# Nanobody edits against a Streptomyces poonensis protein

Target, beta-galactosidase C-terminal domain-containing protein: MHEVPRGVEVTESHTESDSFLFFLNHLDEPVTLELRRAGTDALSGRTLAGGDMVRLDAAGVLMLRSRPTTERH

Starting nanobody, numbered sequentially: QVQLVESGGGSVQPGGSLRLSCVVSGYTYSIRLIGWFRQVPGKGLEWVSGILPRSGSPYYADSVKGRFTISQDNAKNTVYLQMNSLKPEDTAMYYCAAAVLTPSGGVRFAYWGKGTQVTVSS

Predicted complex (target, then binder):
């Protein structure tokens, strides 16, 4: 489970081939968060690494696509 | 300009079903996610569901998983939210919104419809 700043919602979802983390900033101001895993933002196409500091604009959203895995462990 | 028009709201009894429609005009490739939000008077907006226009991949808030289905018909530039097994707590104004790529390289919800009311009561 990802820890996120106040005002940011995180939801995890899976397809057959990918895992996604959906981040939504509910605030009307920017928020910065630290990613815990690498992936590609499926919405913008940006490549991101674990440990990267990512800025979400007001009402901003990031959908991090990561390696295909069935991890529960 | 991107415009979003919701329809399909109404009153139903608990356990009932409704399908919301969101017609998107002025569609551009900058739209990266189309989503549904809802709001109860006096409370903040709650994200409900979203769909990626290119892939059709759906996403849901935990509170609606298994009951709501988001889908799209690209020939009609329309996104649907099928709401089954409705509960009184689903009563809210439902808004369609489009998230767009910004010049800074991020994505944000910048376009909003006016909303459609869903009321679930006995």
């Amino acid at each position: 489970m990802h820890e996120v700043p106040r005002g940011v919602e995180v939801t995890e979802s899976h397809t057959e081939s990918d895992s996604f983390l959906f981040f939504l900033n509910h605030l009307d101001e920017p928020v910065t968060l630290e990613l815990r895993r690498a992936g590609t933002d499926a919405l913008s196409g940006r490549t991101l690494a674990g440990g990267d500091m990512v800025r979400l604009d007001a009402a901003g959203v990031l959908m991090l696509r990561s390696r295909p895995t069935t991890e529960r462990h | 300009q991107v415009q979003l028009v919701e329809s399909g709201g109404g009153s139903v009894q608990p356990g009932g079903s409704l399908r919301l429609s969101c017609v998107v005009s002025g569609y551009t490739y900058s739209i990266r996610l189309i989503g549904w939000f809802r709001q109860v008077p006096g409370k903040g907006l709650e994200w409900v569901s979203g769909i990626l226009p290119r892939s059709g991949s759906p996403y849901y808030a935990d509170s609606v998983k298994g009951r709501f289905t988001i889908s799209q018909d690209n020939a009609k530039n329309t996104v649907y939210l099928q709401m089954n097994s409705l509960k009184p707590e689903d009563t809210a104004m439902y808004y369609c919104a489009a998230a767009v790529l910004t010049p800074s390289g991020g994505v944000r919800f910048a376009y909003w419809g006016k909303g459609t009311q869903v009321t679930v009561s006995s």

All structures and binding outcomes below were computed predictions, not measurements.

## 1. Ser104Ile and Arg108Tyr

In CDR3, Ser104 grazed target Asp57, and Arg108 hydrogen-bonded to the backbone of target Ala58. Replacing both caused a large decrease in predicted affinity relative to the starting design. No reliable pose emerged. Loss of the arginine's bond was a plausible cause, but the edits were not separated.

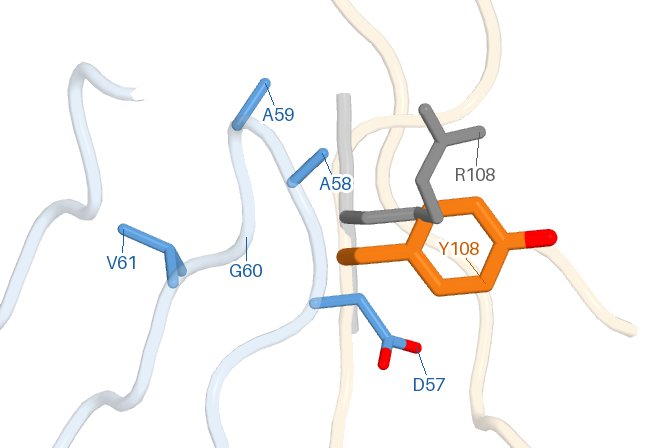
Arg108Tyr near target Asp57 to Val61, with the old side chain gray, the new one orange and target residues blue. Only one of the repeated predictions is pictured each time, with dashes for its possible hydrogen bonds; the text goes by what most predictions agree on, which may be fewer bonds.

## 2. Arg32Ile

Arg32 in CDR1 lay against target Leu43 and hydrogen-bonded to its backbone. With isoleucine, predicted affinity decreased. The binding mode became uncertain, perhaps because a hydrocarbon side chain could not supply that bond.

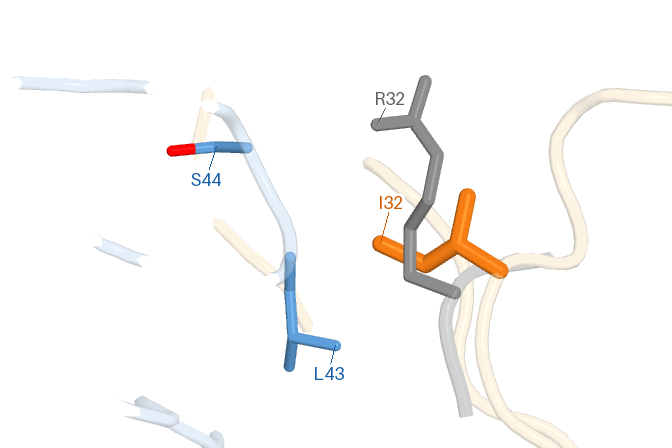
Arg32Ile near target Leu43 and Ser44.

## 3. Leu52Ile

Leu52 in CDR2 contacted target Leu43 and Met63. Predicted affinity increased, making this mutant the running best. Ile52 retained Leu43 but not Met63, while binder Arg108 gained contact with target Asp57. Earlier branching of the side chain may have suited this hydrophobic patch, although the contacts gave no clear explanation.

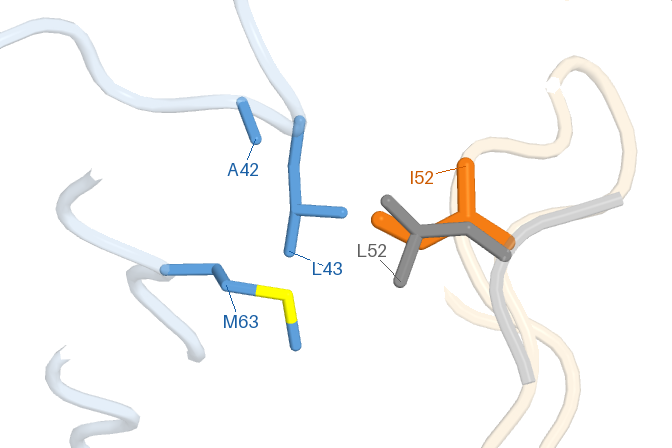
Leu52Ile near target Ala42, Leu43 and Met63.

## 4. Arg32Ser and Val100Thr

Arg32 held target Leu43 through packing and a hydrogen bond, whereas Val100 in CDR3 had no stable target contact. The mutant's predicted affinity decreased sharply from the running best. It could not be placed confidently. Serine was probably too short to replace arginine, though Val100Thr may also have contributed.

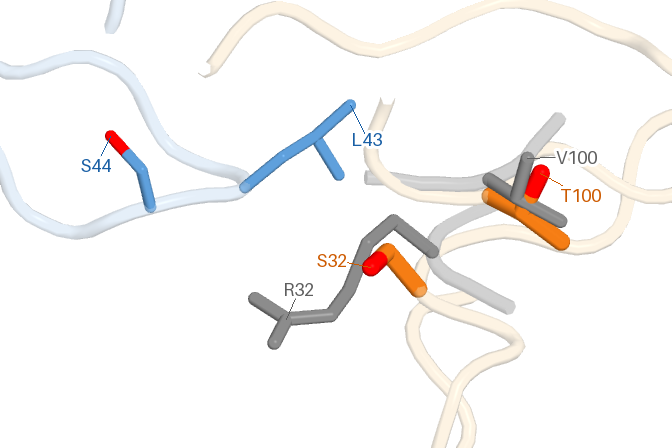
Arg32Ser and Val100Thr, shown with target Leu43 and Ser44.

## 5. Arg32Tyr

An aromatic residue replaced the arginine bonded to the backbone of target Leu43. A large decrease in predicted affinity followed. No dependable pose was found. Tyrosine can donate a hydrogen bond, but its rigid ring presumably could not reproduce arginine's flexible reach.

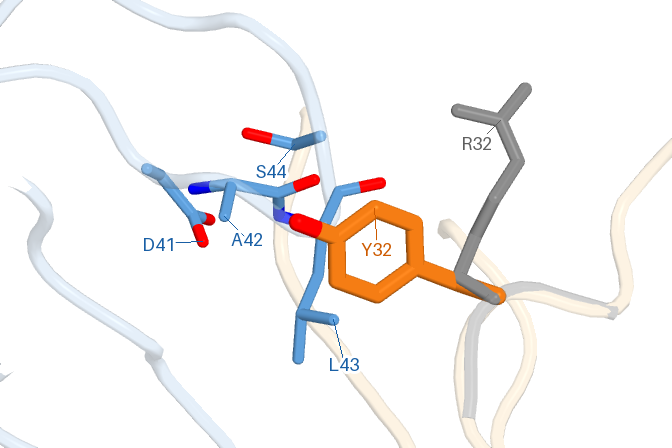
Arg32Tyr, overlaid on the earlier design's pose, near target Asp41 to Ser44.

## 6. Tyr29Ser and Val107Asp

Tyr29 in CDR1 made no persistent target contact. Val107 in CDR3 touched target Leu43, Ser44 and Val61, and paired with Val61 through the backbone. Together the edits increased predicted affinity, and both entered the running best.

Ser29 remained uninvolved. Asp107 kept the Leu43 contact and backbone bond, but lost the other packing and sat near the like-charged target Asp41. Elsewhere, binder Leu33 reached target Met63, binder Trp47 reached target Thr11, and binder Tyr60 formed a backbone hydrogen bond with target Ser13; binder Arg108 left target Asp57. A small repositioning may have outweighed the repulsion, but neither edit could be credited alone.

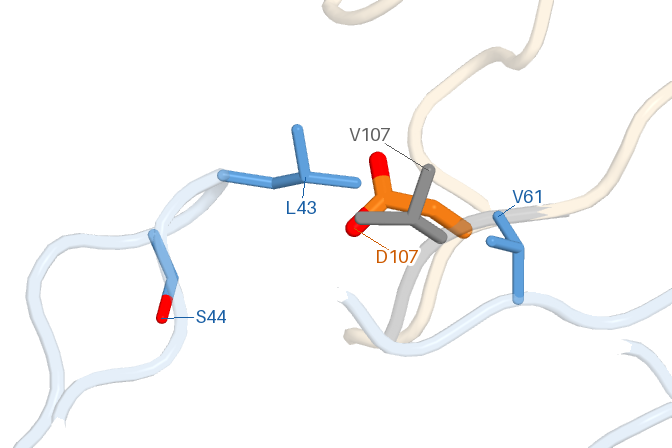
Val107Asp near target Leu43, Ser44 and Val61.

## 7. Ser57Asn and Ser104Gln

Binder Ser57 in CDR2 lacked a steady contact, while Ser104 now hydrogen-bonded to target Asp57. Predicted affinity decreased against the running best. Asn57 added no contact, and Gln104 only brushed the aspartate, suggesting that the short hydroxyl side chain was better placed than a longer amide.

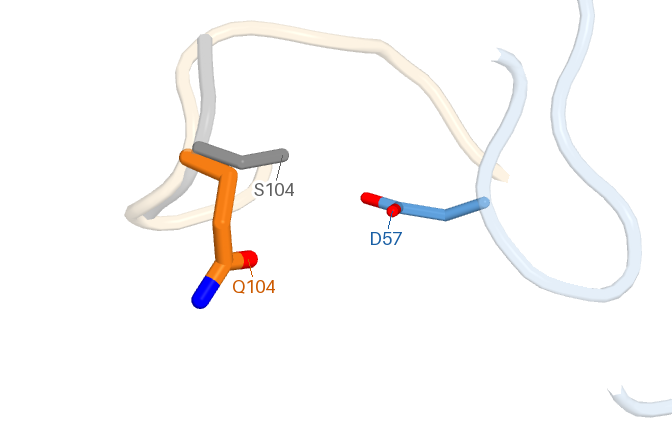
Ser104Gln near target Asp57.

## 8. Thr102Asn and Arg108Tyr

These CDR3 residues hydrogen-bonded to adjacent target positions, Thr102 to Asp57 and Arg108 to the Ala58 backbone. Changing both greatly decreased predicted affinity. The pose was unresolved, and disruption of either bond could have been responsible.

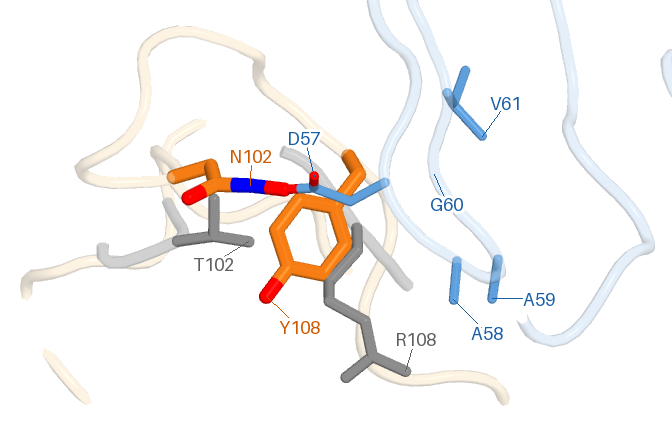
Thr102Asn and Arg108Tyr near target Asp57 to Val61.

## 9. Phe109Trp

Phe109 in CDR3 nestled against target Phe22, Leu24 and Val61 and shared a backbone hydrogen bond with target Ala59. Tryptophan produced a steep decrease in predicted affinity. Trp109 kept all but the Leu24 contact, and binder Arg108 lost its bond to target Ala58. The larger ring probably fitted poorly and disturbed its neighbor.

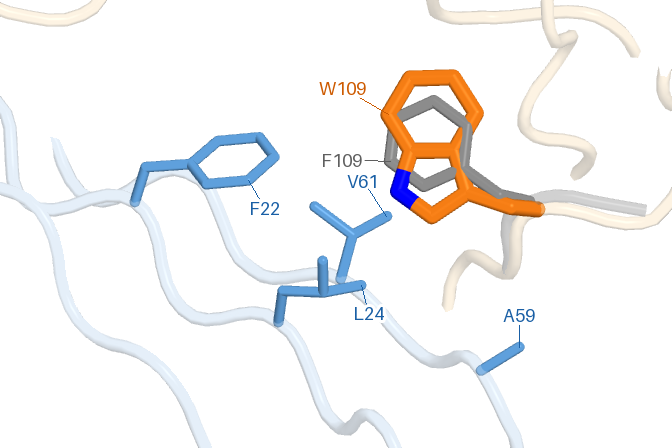
Phe109Trp near target Phe22, Leu24, Ala59 and Val61.

## 10. Leu33Tyr and Tyr59Val

Leu33 in CDR1 contacted target Leu43, Val61 and Met63. Tyr59 in CDR2 rested on target Phe20 and Met63 and hydrogen-bonded to target Arg65. Predicted affinity decreased substantially. No convincing pose remained; a poor fit at position 33, loss of the ring at 59, or both could have disrupted the hydrophobic packing.

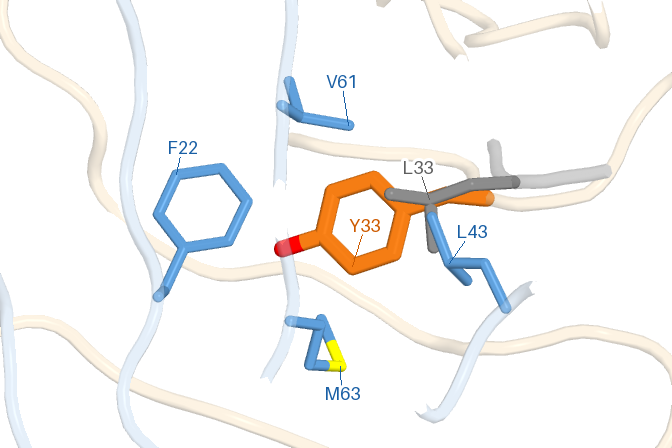
Leu33Tyr near target Phe22, Leu43, Val61 and Met63.

## 11. Tyr59Ile and Ser104Asn

Tyr59 engaged target Phe20, Met63 and Arg65, and Ser104 bonded to target Asp57. For this mutant, the decrease in predicted affinity was large. Ile59 touched target Phe22 and Met63, giving up Phe20 and the Arg65 bond, while Asn104 merely skimmed target Arg55 and Asp57. Removing two bonding hydroxyls and an aromatic contact likely accounted for the result, in unknown shares.

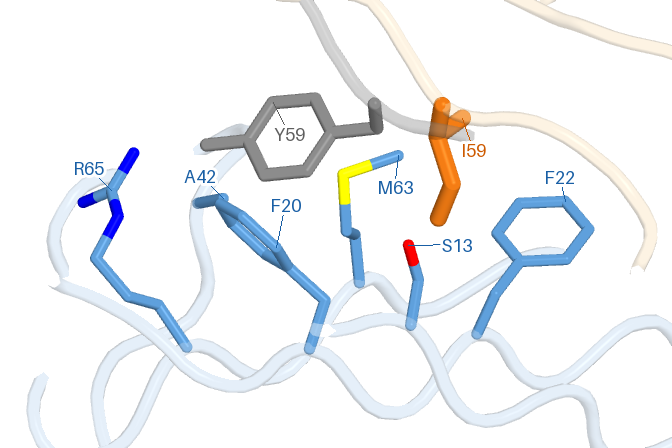
Tyr59Ile among target Ser13, Phe20, Phe22, Ala42, Met63 and Arg65.

## 12. Ser55Asp and Pro58Thr

Neither CDR2 residue contacted the target consistently. Predicted affinity increased, and both edits were carried into the running best. Asp55 lightly touched target Arg65, and Thr58 made no steady contact. Binder Leu33 lost target Met63, and binder Tyr60 lost its bond to target Ser13. Charge attraction or altered loop flexibility may have helped, but the contacts alone did not explain the gain.

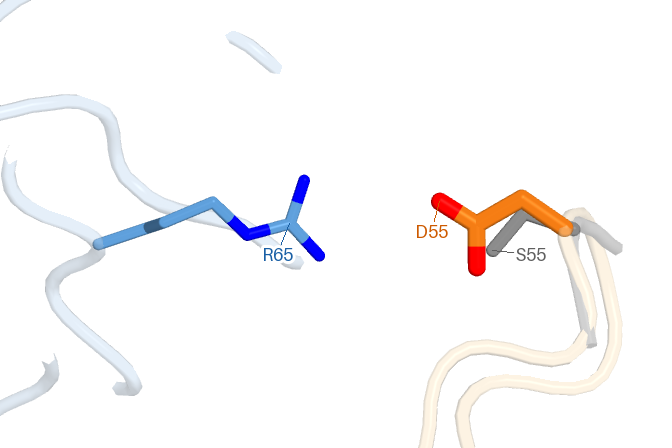
Ser55Asp near target Arg65.

## 13. Arg32Val and Arg108Val

Arg32 touched target Leu43 and Ser44 and bonded to the Leu43 backbone; Arg108 bonded to the backbone of target Ala58. Predicted affinity decreased far below that of the running best. The complex had no reliable arrangement, consistent with valine being unable to make either side-chain hydrogen bond.

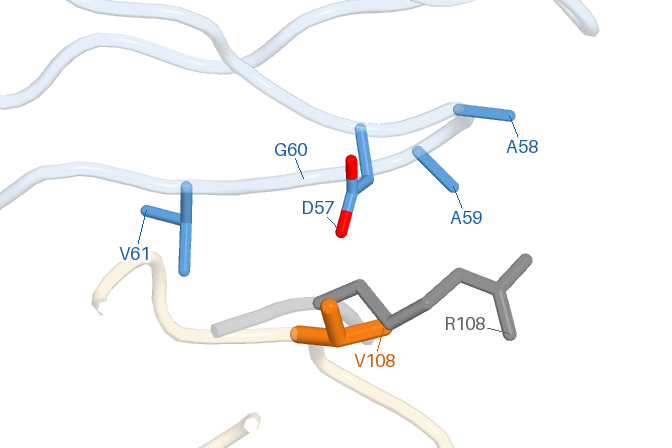
Arg108Val near target Asp57 to Val61.

## 14. Leu33Asp and Thr102Asn

Leu33 lay on target Leu43, and Thr102 hydrogen-bonded to target Asp57. The pair of edits decreased predicted affinity markedly. No trustworthy pose resulted. A carboxylate was probably ill-suited to the hydrophobic patch, although the threonine's replacement could also have mattered.

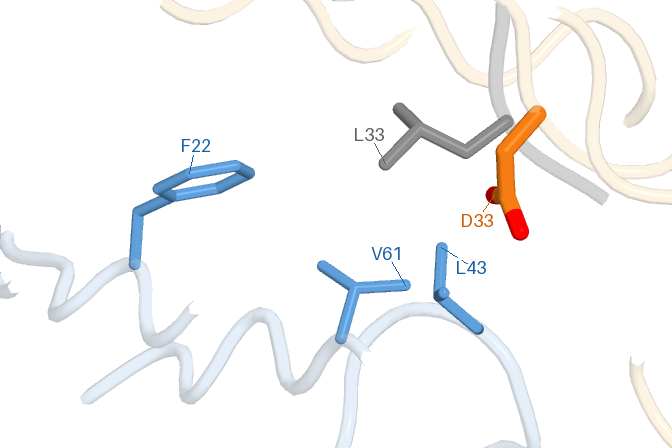
Leu33Asp, overlaid on the earlier design's pose, near target Phe22, Leu43 and Val61.

## 15. Arg108Leu

This edit changed only the arginine bonded to the backbone of target Ala58. Predicted affinity showed a large decrease. Leu108 settled against target Ala59, and binder Lys65 gained a hydrogen bond to the backbone of target His14. Neither apparently compensated, supporting a role for Arg108's bond or charge in the earlier paired edits too.

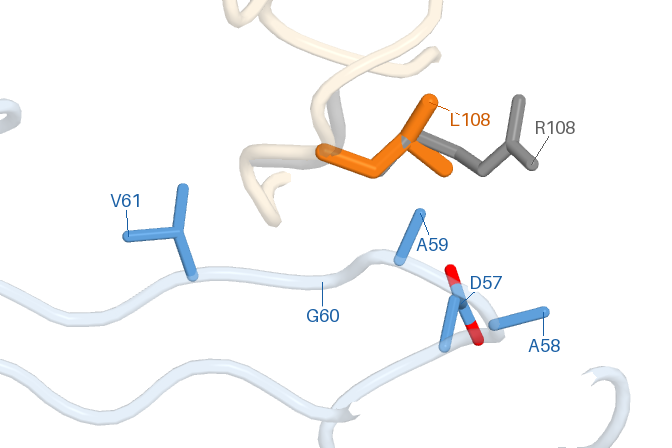
Arg108Leu near target Asp57 to Val61.

## 16. Phe109Tyr

Phe109 contacted target Phe22, Leu24 and Val61, with a backbone bond to target Ala59. Adding a hydroxyl decreased predicted affinity. Like tryptophan, tyrosine preserved the backbone bond but lost Leu24, suggesting that this site had little tolerance for a larger or more polar ring.

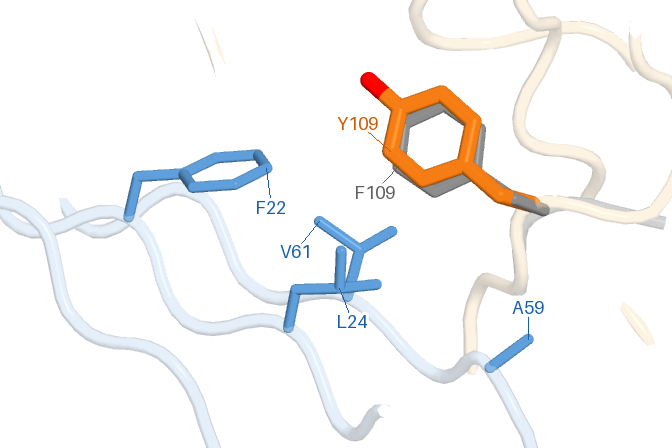
Phe109Tyr near target Phe22, Leu24, Ala59 and Val61.

## 17. Ser57Tyr and Ser104Lys

Binder Ser57 had no lasting contact, and Ser104 hydrogen-bonded to target Asp57. The outcome was a pronounced decrease in predicted affinity. No pose could be assigned with confidence. Lysine's complementary charge may not have replaced the short serine bond, or the added tyrosine may have interfered.

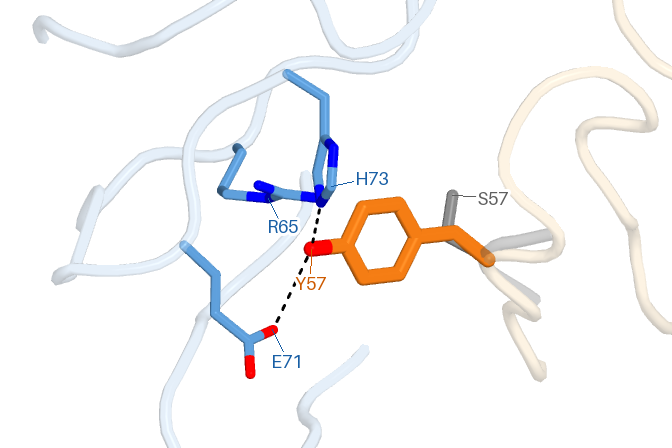
Ser57Tyr near target Arg65, Glu71 and His73.

## Final design and target preferences

The best design carried Tyr29Ser, Leu52Ile, Ser55Asp, Pro58Thr and Val107Asp. Its predicted affinity was greatly increased over the start, and its modelled interface was moderately confident.

Final sequence: QVQLVESGGGSVQPGGSLRLSCVVSGYTSSIRLIGWFRQVPGKGLEWVSGIIPRDGSTYYADSVKGRFTISQDNAKNTVYLQMNSLKPEDTAMYYCAAAVLTPSGGDRFAYWGKGTQVTVSS

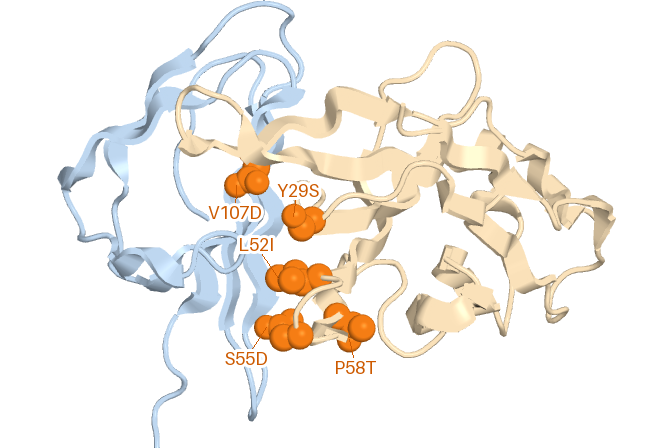
The final complex, with the target pale blue, the binder pale orange and side chains differing from the start as orange spheres.

The predictions favored hydrophobic coverage of the target's strand surface and Leu43 loop. Binder Phe109 covered target Phe22, Leu24 and Val61, while binder Leu33 and Ile52 met target Leu43. Binder Tyr59 contacted target Phe20 and Met63, supported by the untested framework residues Phe37 and Trp47.

Around this patch, the predictions favored arginines at binder positions 32 and 108, bonded to the target backbone at Leu43 and Ala58. Short hydroxyl side chains at binder 102 and 104 suited target Asp57, although these positions were changed only in paired edits. Binder 107 and 109 provided backbone pairing with target Val61 and Ala59, with aspartate tolerated at 107.

The clearest changes to avoid were replacing either arginine and enlarging Phe109. With less certainty, the predictions also disfavored tyrosine or aspartate at binder 33, aliphatic residues at 59 and larger side chains at 102 or 104.